# Nanobody variants against a Paenibacillaceae reactive intermediate/imine deaminase

The target was a reactive intermediate/imine deaminase from Paenibacillaceae.

Target sequence: MTMEIKYGMDELPFAASSQSDSLLFVSGQGGTDPITGKITADDLEGQTILTLENITIILSQSGLTLEDIVKVNIYLKNRSDYEQFNRIYADIIPRPYPARTLIYCDLNFDLLVEIDVIAKLRK

Starting nanobody, numbered sequentially along the chain: QLQLVESGGGLVQAGGSLRLSCTASGSTFAMGWFRQGPGKEREFVASIRFLGGYPYYVDSVKGRFTISRDNAKNTLYLQMNSLKSEDTAVYYCAAFGVDGPTSSTHWGKGTRVTVSS

In silico complex, binder last:
């Protein structure tokens, strides 16, 4: 069985987001290109920008923006990327900053960063 | 529905330059250029993101093509320099957009580029 093409790939056992009360829980995102499905950046800066763009896409489907985020969970592959990650993050995530957790761990594929968020739905 | 209109194609001599444009009818997240040469499958050329403008290119065009976008005008550009006969193709604009609760990739009708030797 080849793993390159999977019948029913759009039926993965998780949703892009899930709502409970006034909160929206967004599944972990990586730096995949929404047009091609491929990881097109191989450095931390590109992957972080793409990951936050993919989160923005999901939030916009519920009428939200990055301003509506109340919690961020960050999964970094390499400890040495911490300072560069923070600079990129601070340029993109609006003030006031949401609560945040960051850990180091192995990631699927060639990902350097994965991010999930919790956002607050509007009225 | 998001509409994409390409322009700027034409006939050019090898070694020459062309600039393609694509105007979107609304805001987009990712935009890119694809091309389809005679008797070939449609292939990726370049893409760019709205947040950071991070450009990505297929190897065969690196150093010769430059993708850019003007978000105020909802317009994507492809500056094509040092053109080769192998660059002959119909060039398609692609954009990933959100329309209410849905999101999808939208395609233009294409603009023809012919590079003569």
């Amino acid at each position: 069985m080849t793993m390159e093409i999977k019948y029913g790939m759009d039926e993965l056992p998780f949703a892009a987001s899930s709502q409970s009360d006034s909160l929206l829980f967004v599944s972990g995102q990586g730096g995949t290109d929404p047009i091609t499905g491929k990881i097109t950046a191989d450095d931390l800066e590109g992957q972080t920008i793409l990951t936050l763009e993919n989160i923005t896409i999901i939030l916009s489907q519920s009428g939200l923006t990055l301003e509506d985020i109340v919690k961020v969970n960050i999964y970094l592959k390499n400890r040495s990327d911490y300072e560069q990650f923070n600079r990129i993050y601070a340029d993109i995530i609006p003030r006031p900053y949401p609560a945040r957790t960051l850990i180091y761990c192995d990631l699927n594929f060639d990902l350097l960063v994965e991010i999930d968020v919790i956002a607050k739905l509007r009225k | 529905q998001l509409q994409l209109v390409e322009s700027g194609g034409g006939l050019v001599q090898a070694g020459g330059s062309l600039r393609l444009s694509c105007t979107a009818s609304g805001s987009t997240f990712a935009m890119g250029w694809f091309r389809q040469g005679p008797g070939k499958e449609r292939e990726f050329v370049a893409s760019i993101r709205f947040l950071g403008g991070y450009p990505y290119y297929v190897d065969s065009v690196k150093g010769r093509f430059t993708i850019s976008r003007d978000n105020a005008k909802n317009t994507l550009y492809l500056q094509m320099n040092s053109l080769k006969s192998e660059d002959t193709a119909v060039y398609y604009c692609a954009a990933f957009g959100v329309d209410g609760p849905t999101s999808s990739t939208h395609w233009g009708k294409g603009t023809r580029v012919t590079v003569s030797s």

All structures and outcomes below were predicted computationally and judged at the interface, not measured.

1. Phe29→Tyr/Phe96→Tyr left the starting nanobody's score essentially unchanged and was not kept. Phe29 had lain against the target's helical Glu53, Thr56 and Ile57; Tyr29 retained only Ile57 and hydrogen-bonded to target Ser60, perhaps offsetting the lost packing. Tyr96, like Phe96, touched target Pro34, Ile35 and Ile57.

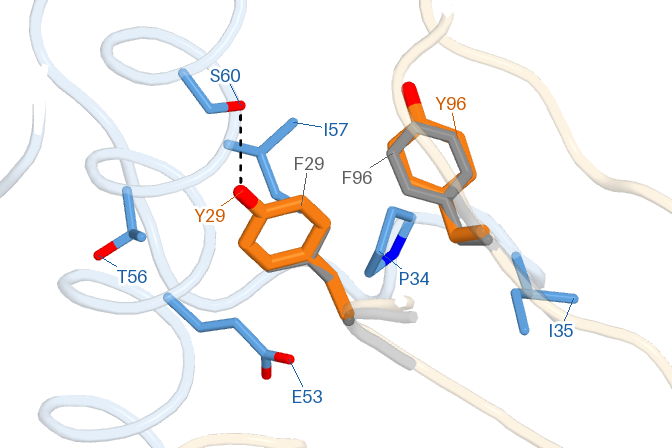
Phe29→Tyr/Phe96→Tyr, with old side chains gray, new ones orange, and target residues including Ile35, Ile57 and Ser60 blue. These views use one predicted model apiece and draw its polar contacts as dashes; the text counts only contacts that most of the models share.

2. Thr105→Ser was predicted to destabilize the complex severely. Thr105 had rested on Ile35 in a target loop, and the variant could not be placed reliably. Serine keeps the hydroxyl but lacks the methyl group, suggesting that nonpolar contact mattered here.

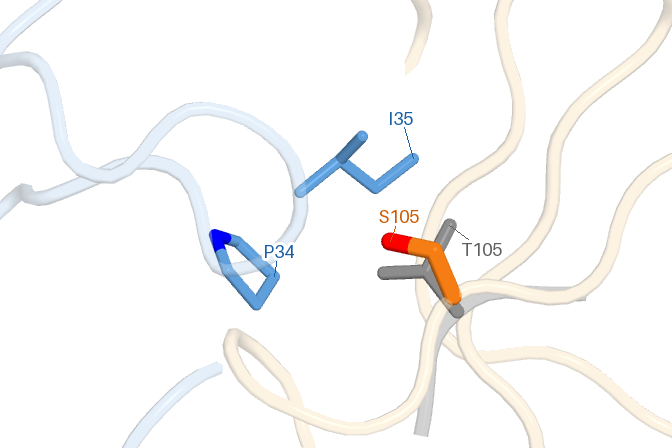
Thr105→Ser, overlaid on the earlier pose beside target Pro34 and Ile35.

3. Gly32→Met was far inferior by the score. Binder Gly32 had only grazed target Ile35, and no dependable binding mode emerged with methionine. There may have been no room for a long side chain.

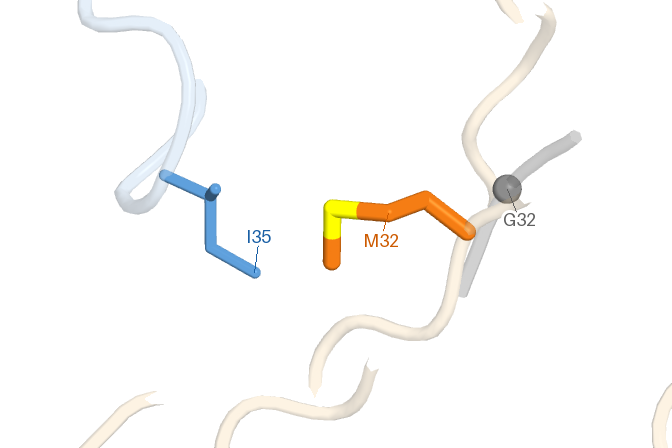
Gly32→Met near target Ile35.

4. Pro101→Asn made no appreciable difference to the score and was dropped. Both residues merely brushed target Gln61, consistent with a side chain at the margin of the interface.

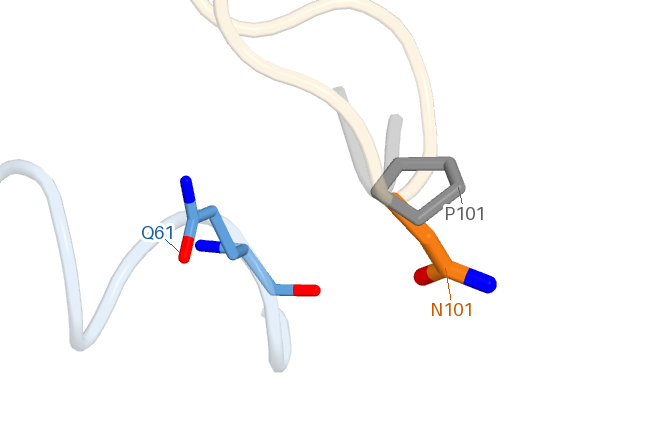
Pro101→Asn near target Gln61.

5. With Leu51→Val/Gly100→His, a large destabilization was predicted. Leu51 had covered target Leu52 and Glu53, while Gly100 had scarcely reached target Gln61. The variant's placement was uncertain, so neither valine's shorter reach nor histidine's bulk could be singled out.

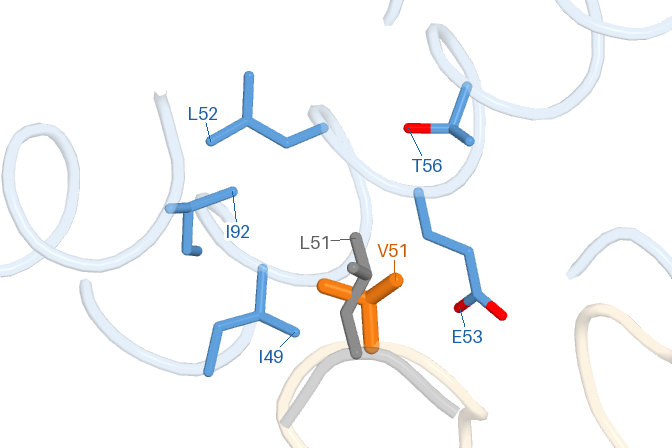
Leu51→Val, overlaid on the earlier pose beside target Leu52 and Glu53.

6. Ala30→Gly/Phe50→Leu was markedly inferior by the score. The Ala30 methyl had sat against the target's nonpolar Pro34 and Ile35, whereas Phe50 had hardly met target Glu53. Losing that methyl was one plausible cause, but the mutations came together and yielded no trustworthy pose.

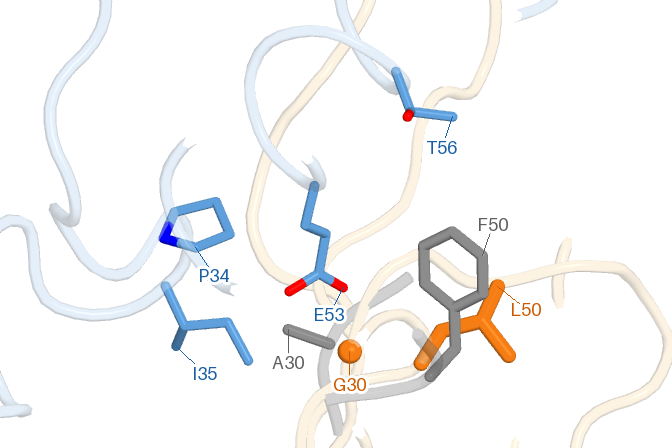
Ala30→Gly/Phe50→Leu, overlaid on the earlier pose beside target Pro34, Ile35 and Glu53.

7. Leu51→Pro was predicted to destabilize the complex greatly. Leucine had leaned on target Leu52 and Glu53, and the proline variant found no convincing orientation. Proline has less reach, restricts the backbone and lacks an amide hydrogen, any of which might have spoiled the fit against the helix.

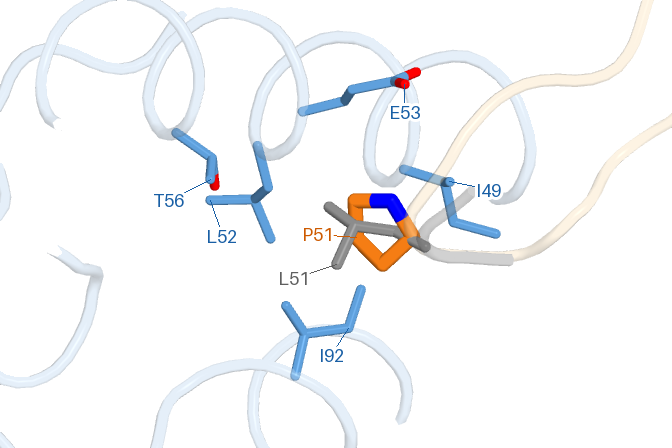
Leu51→Pro, overlaid on the earlier pose beside target Leu52 and Glu53.

8. Ser103→Ala was predicted to stabilize the complex, and the variant replaced the starting nanobody as the best design so far. Serine's hydrogen bond to target Gln61 gave way to alanine packing, and the backbone of binder Pro101 gained a hydrogen bond to that glutamine. Removing the hydroxyl may have freed the glutamine for a more favorable partner.

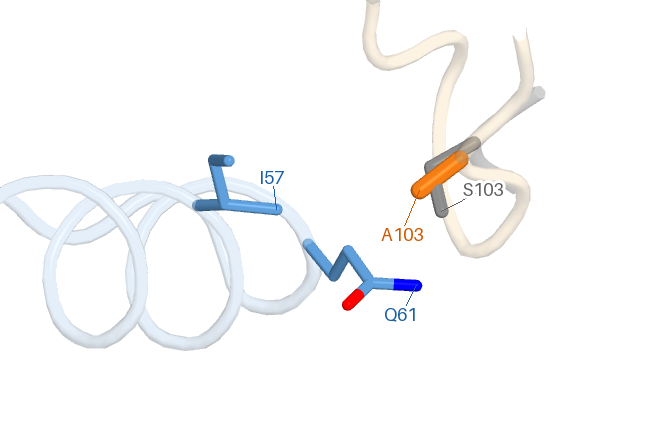
Ser103→Ala beside target Ile57 and Gln61.

9. By the score, Ala103→Ser/Thr105→Val was inferior to the best design so far. Target Gln61 again bonded to binder Ser103 and lost its bond to the binder's Pro101 backbone. Val105, similar in shape to threonine, stayed on target Ile35. The reversion could have explained the decline, although valine's effect was not isolated.

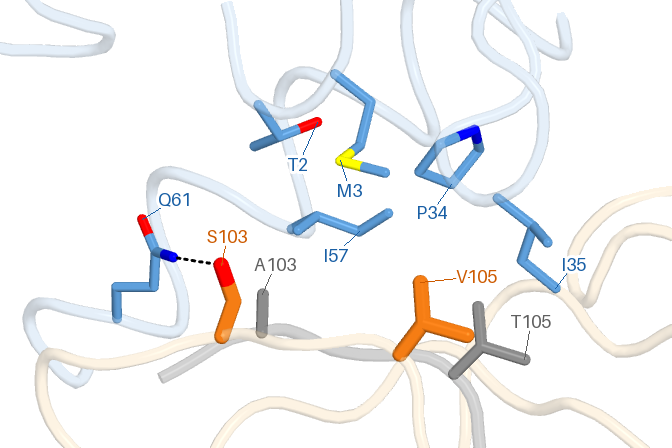
Ala103→Ser/Thr105→Val beside target Ile35 and Gln61.

10. For Thr105→Phe, the prediction was a strongly destabilized complex. The ring reached target Tyr7 as well as Ile35, but the binder shifted. Despite new packing elsewhere, binder Arg49 lost its packing and Phe50 its backbone hydrogen bond with target Glu53, and binder Val98 left target Gln61. The rigid ring probably did not fit the original arrangement.

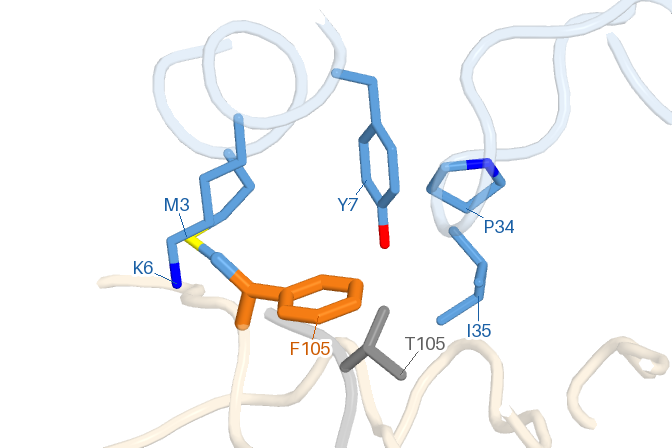
Thr105→Phe beside target Tyr7, Pro34 and Ile35.

11. Tyr56→Asn/Ala94→Trp proved far inferior by the score. Tyr56 had rested on Thr40 in a target loop, and Ala94 had lightly touched target Ile35. Without a reliable model of the variant, lost aromatic packing could not be distinguished from crowding by tryptophan.

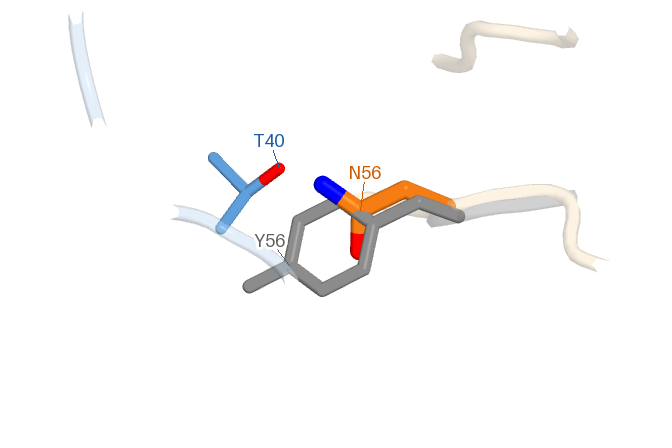
Tyr56→Asn, overlaid on the earlier pose beside target Thr40.

12. Phe96→Tyr scored level with the best design so far and was not adopted. Either ring contacted target Pro34, Ile35 and Ile57, and binder Val98 gained contact with target Ser60. The added hydroxyl seemed to be tolerated without contributing to this hydrophobic patch.

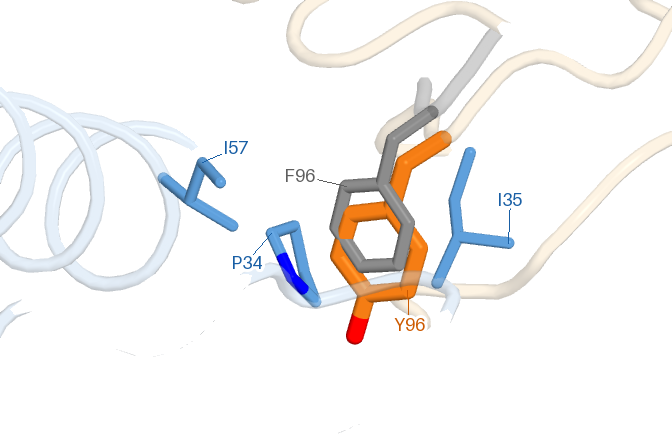
Phe96→Tyr beside target Pro34, Ile35 and Ile57.

13. Leu51→Tyr/Gly100→Glu was predicted to leave stability about the same and was set aside. Tyr51 kept leucine's contact with target Glu53 and added Ile49. Where glycine had made little contact, Glu100 met target Gln61 and Ser62 and hydrogen-bonded to the target's Gly63 backbone. The contacts did not explain the lack of gain.

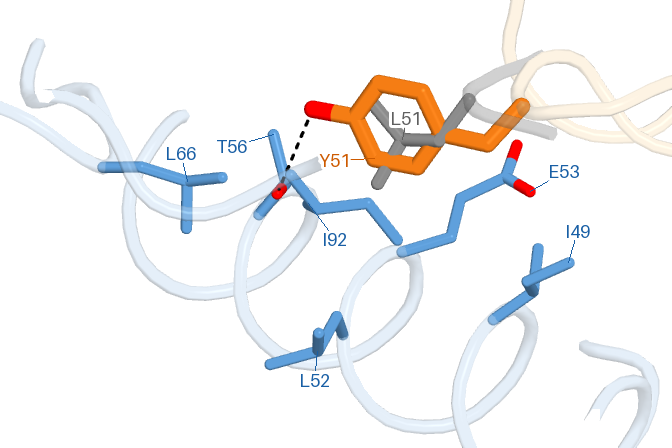
Leu51→Tyr beside target Ile49, Leu52 and Glu53.

14. Phe96→Leu was inferior by the score. Leucine retained target Ile57 but lost Pro34 and Ile35, and binder Thr105 also parted from target Ile35. New packing of binder Phe50 on the helix evidently did not compensate. An aromatic ring appeared better able to span the target's loop and helix.

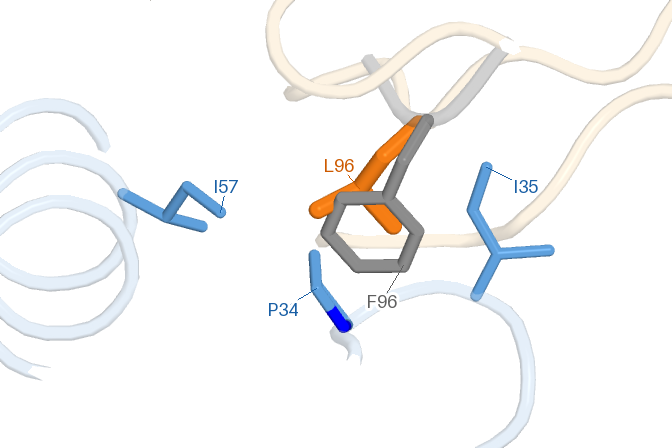
Phe96→Leu beside target Pro34, Ile35 and Ile57.

15. Gly52→Ser was superior by the score and was carried forward with Ala103. Glycine had only skimmed target Ile49, whereas serine hydrogen-bonded to target Glu53 through both backbone and side chain. Binder Tyr54 also gained packing on target Ala41 and Leu50. A small donor suits a carboxylate, and these gains apparently outweighed losses that included the bond from binder Phe50's backbone to the same glutamate.

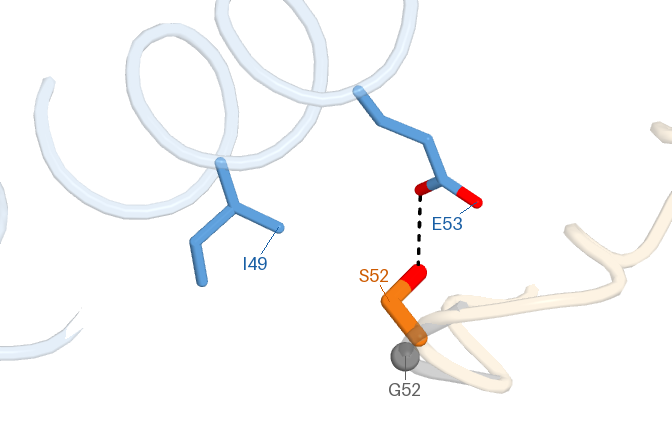
Gly52→Ser beside target Ile49 and Glu53, with the old binder overlaid on the new pose.

16. Ser52→His/Phe96→Val was predicted to destabilize the complex sharply. It replaced both the serine bonded to target Glu53 and the ring lying on target Pro34 and Ile35, and no credible pose resulted. Either change could have been responsible.

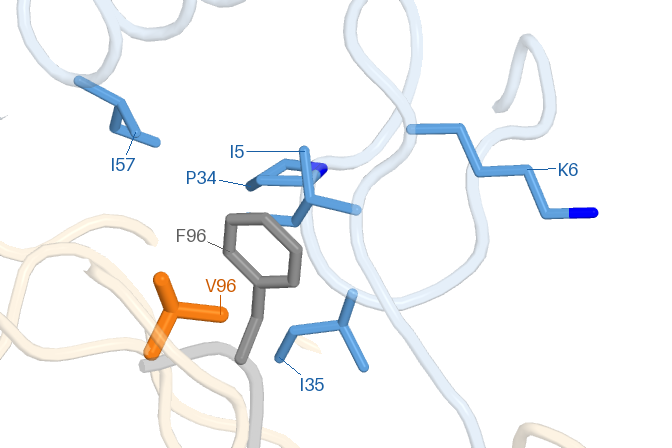
Phe96→Val near target Pro34, Ile35 and Ile57.

17. The score placed Ser52→Gly/Phe96→Gly as greatly inferior. The side chains serving target Glu53, Pro34 and Ile35 were removed, and the binding mode was unresolved. Earlier designs had docked with Gly52, so the missing ring was the likelier main cause, though it was not tested alone.

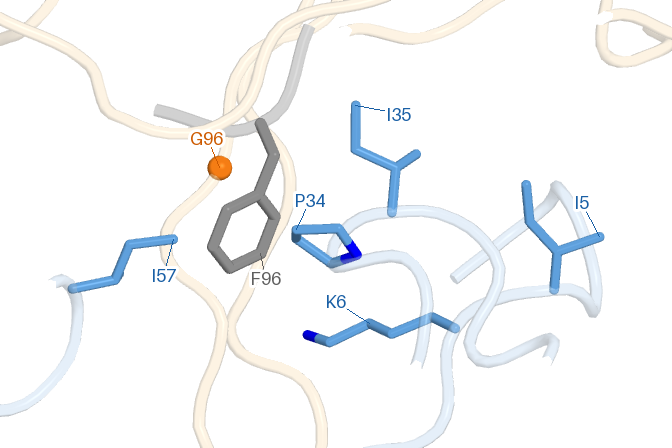
Phe96→Gly near target Pro34, Ile35 and Ile57.

18. Thr105→Met was neutral by the score and was not retained. Methionine kept the contact with target Ile35, which gained binder Ala30 and Ser47 as partners but lost Ala94 and Phe96. A flexible nonpolar chain may have adapted where phenylalanine could not.

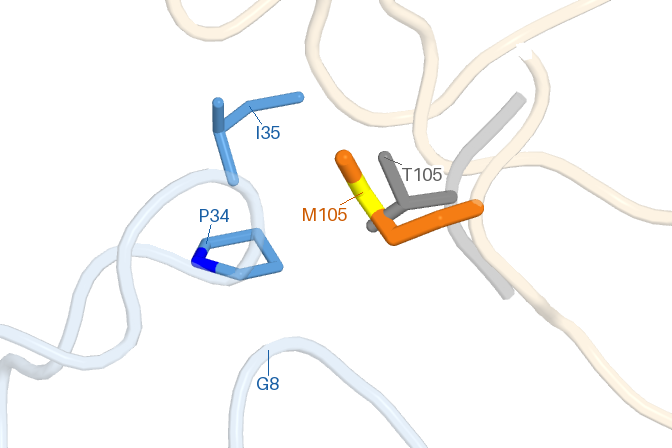
Thr105→Met beside target Pro34 and Ile35.

19. Ala30→Val/Gly97→Ala was predicted to stabilize the complex and was kept. In the preceding best design Ala30 had touched only target Pro34; Val30 reached Ile35 too. Position 97 made no lasting target contact before or after. Binder Phe96 regained target Ile57, while binder Val98 and the Pro101 backbone re-engaged target Gln61. Fuller hydrophobic packing, a stiffer binder loop, or both may have contributed.

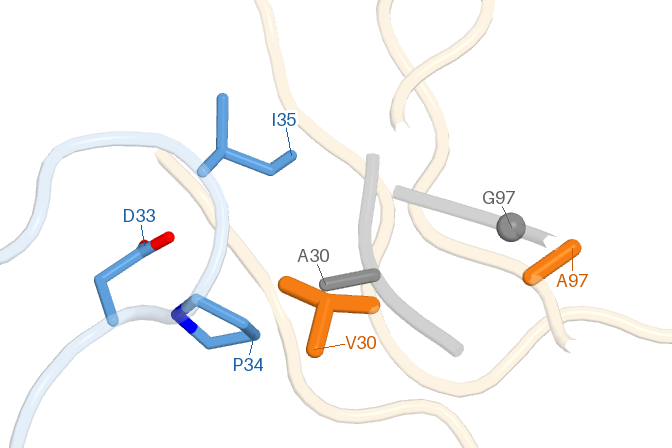
Ala30→Val/Gly97→Ala near target Asp33, Pro34 and Ile35.

The best design overall carried Ala30→Val/Gly52→Ser/Gly97→Ala/Ser103→Ala. It was far superior to the starting nanobody by the score, and its interface was predicted with confidence.

Final sequence: QLQLVESGGGLVQAGGSLRLSCTASGSTFVMGWFRQGPGKEREFVASIRFLSGYPYYVDSVKGRFTISRDNAKNTLYLQMNSLKSEDTAVYYCAAFAVDGPTASTHWGKGTRVTVSS

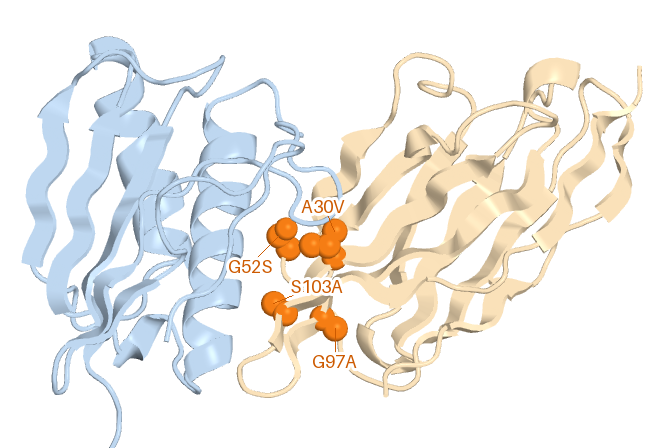
The final complex, with the target pale blue, the binder pale orange and side chains differing from the start as orange spheres.

The predictions favored a binder that covered the target's Pro34–Ile35 loop with nonpolar surface, supplied by binder Val30, Phe34, Phe96 and Thr105. Position 96 did best with an aromatic ring, phenylalanine or tyrosine, that also reached target Ile57. Position 105 accepted threonine or methionine.

Along the target helix, the favored design met target Glu53 with a salt bridge from Arg49, hydrogen bonds from a small Ser52 and packing from Leu51. The binder's aromatic Phe29, Tyr54 and Tyr56 covered the flanking surface. At target Gln61, alanine was preferred to serine at binder position 103, alongside Val98 packing and a backbone hydrogen bond from Pro101.

The predictions argued against methionine at binder position 32, proline at 51, leucine at 96, and serine or phenylalanine at 105. Still smaller residues at 96 fared poorly in paired mutations. Added contacts alone were not enough: the favored changes were small enough to preserve the binder's modelled hold on both loop and helix.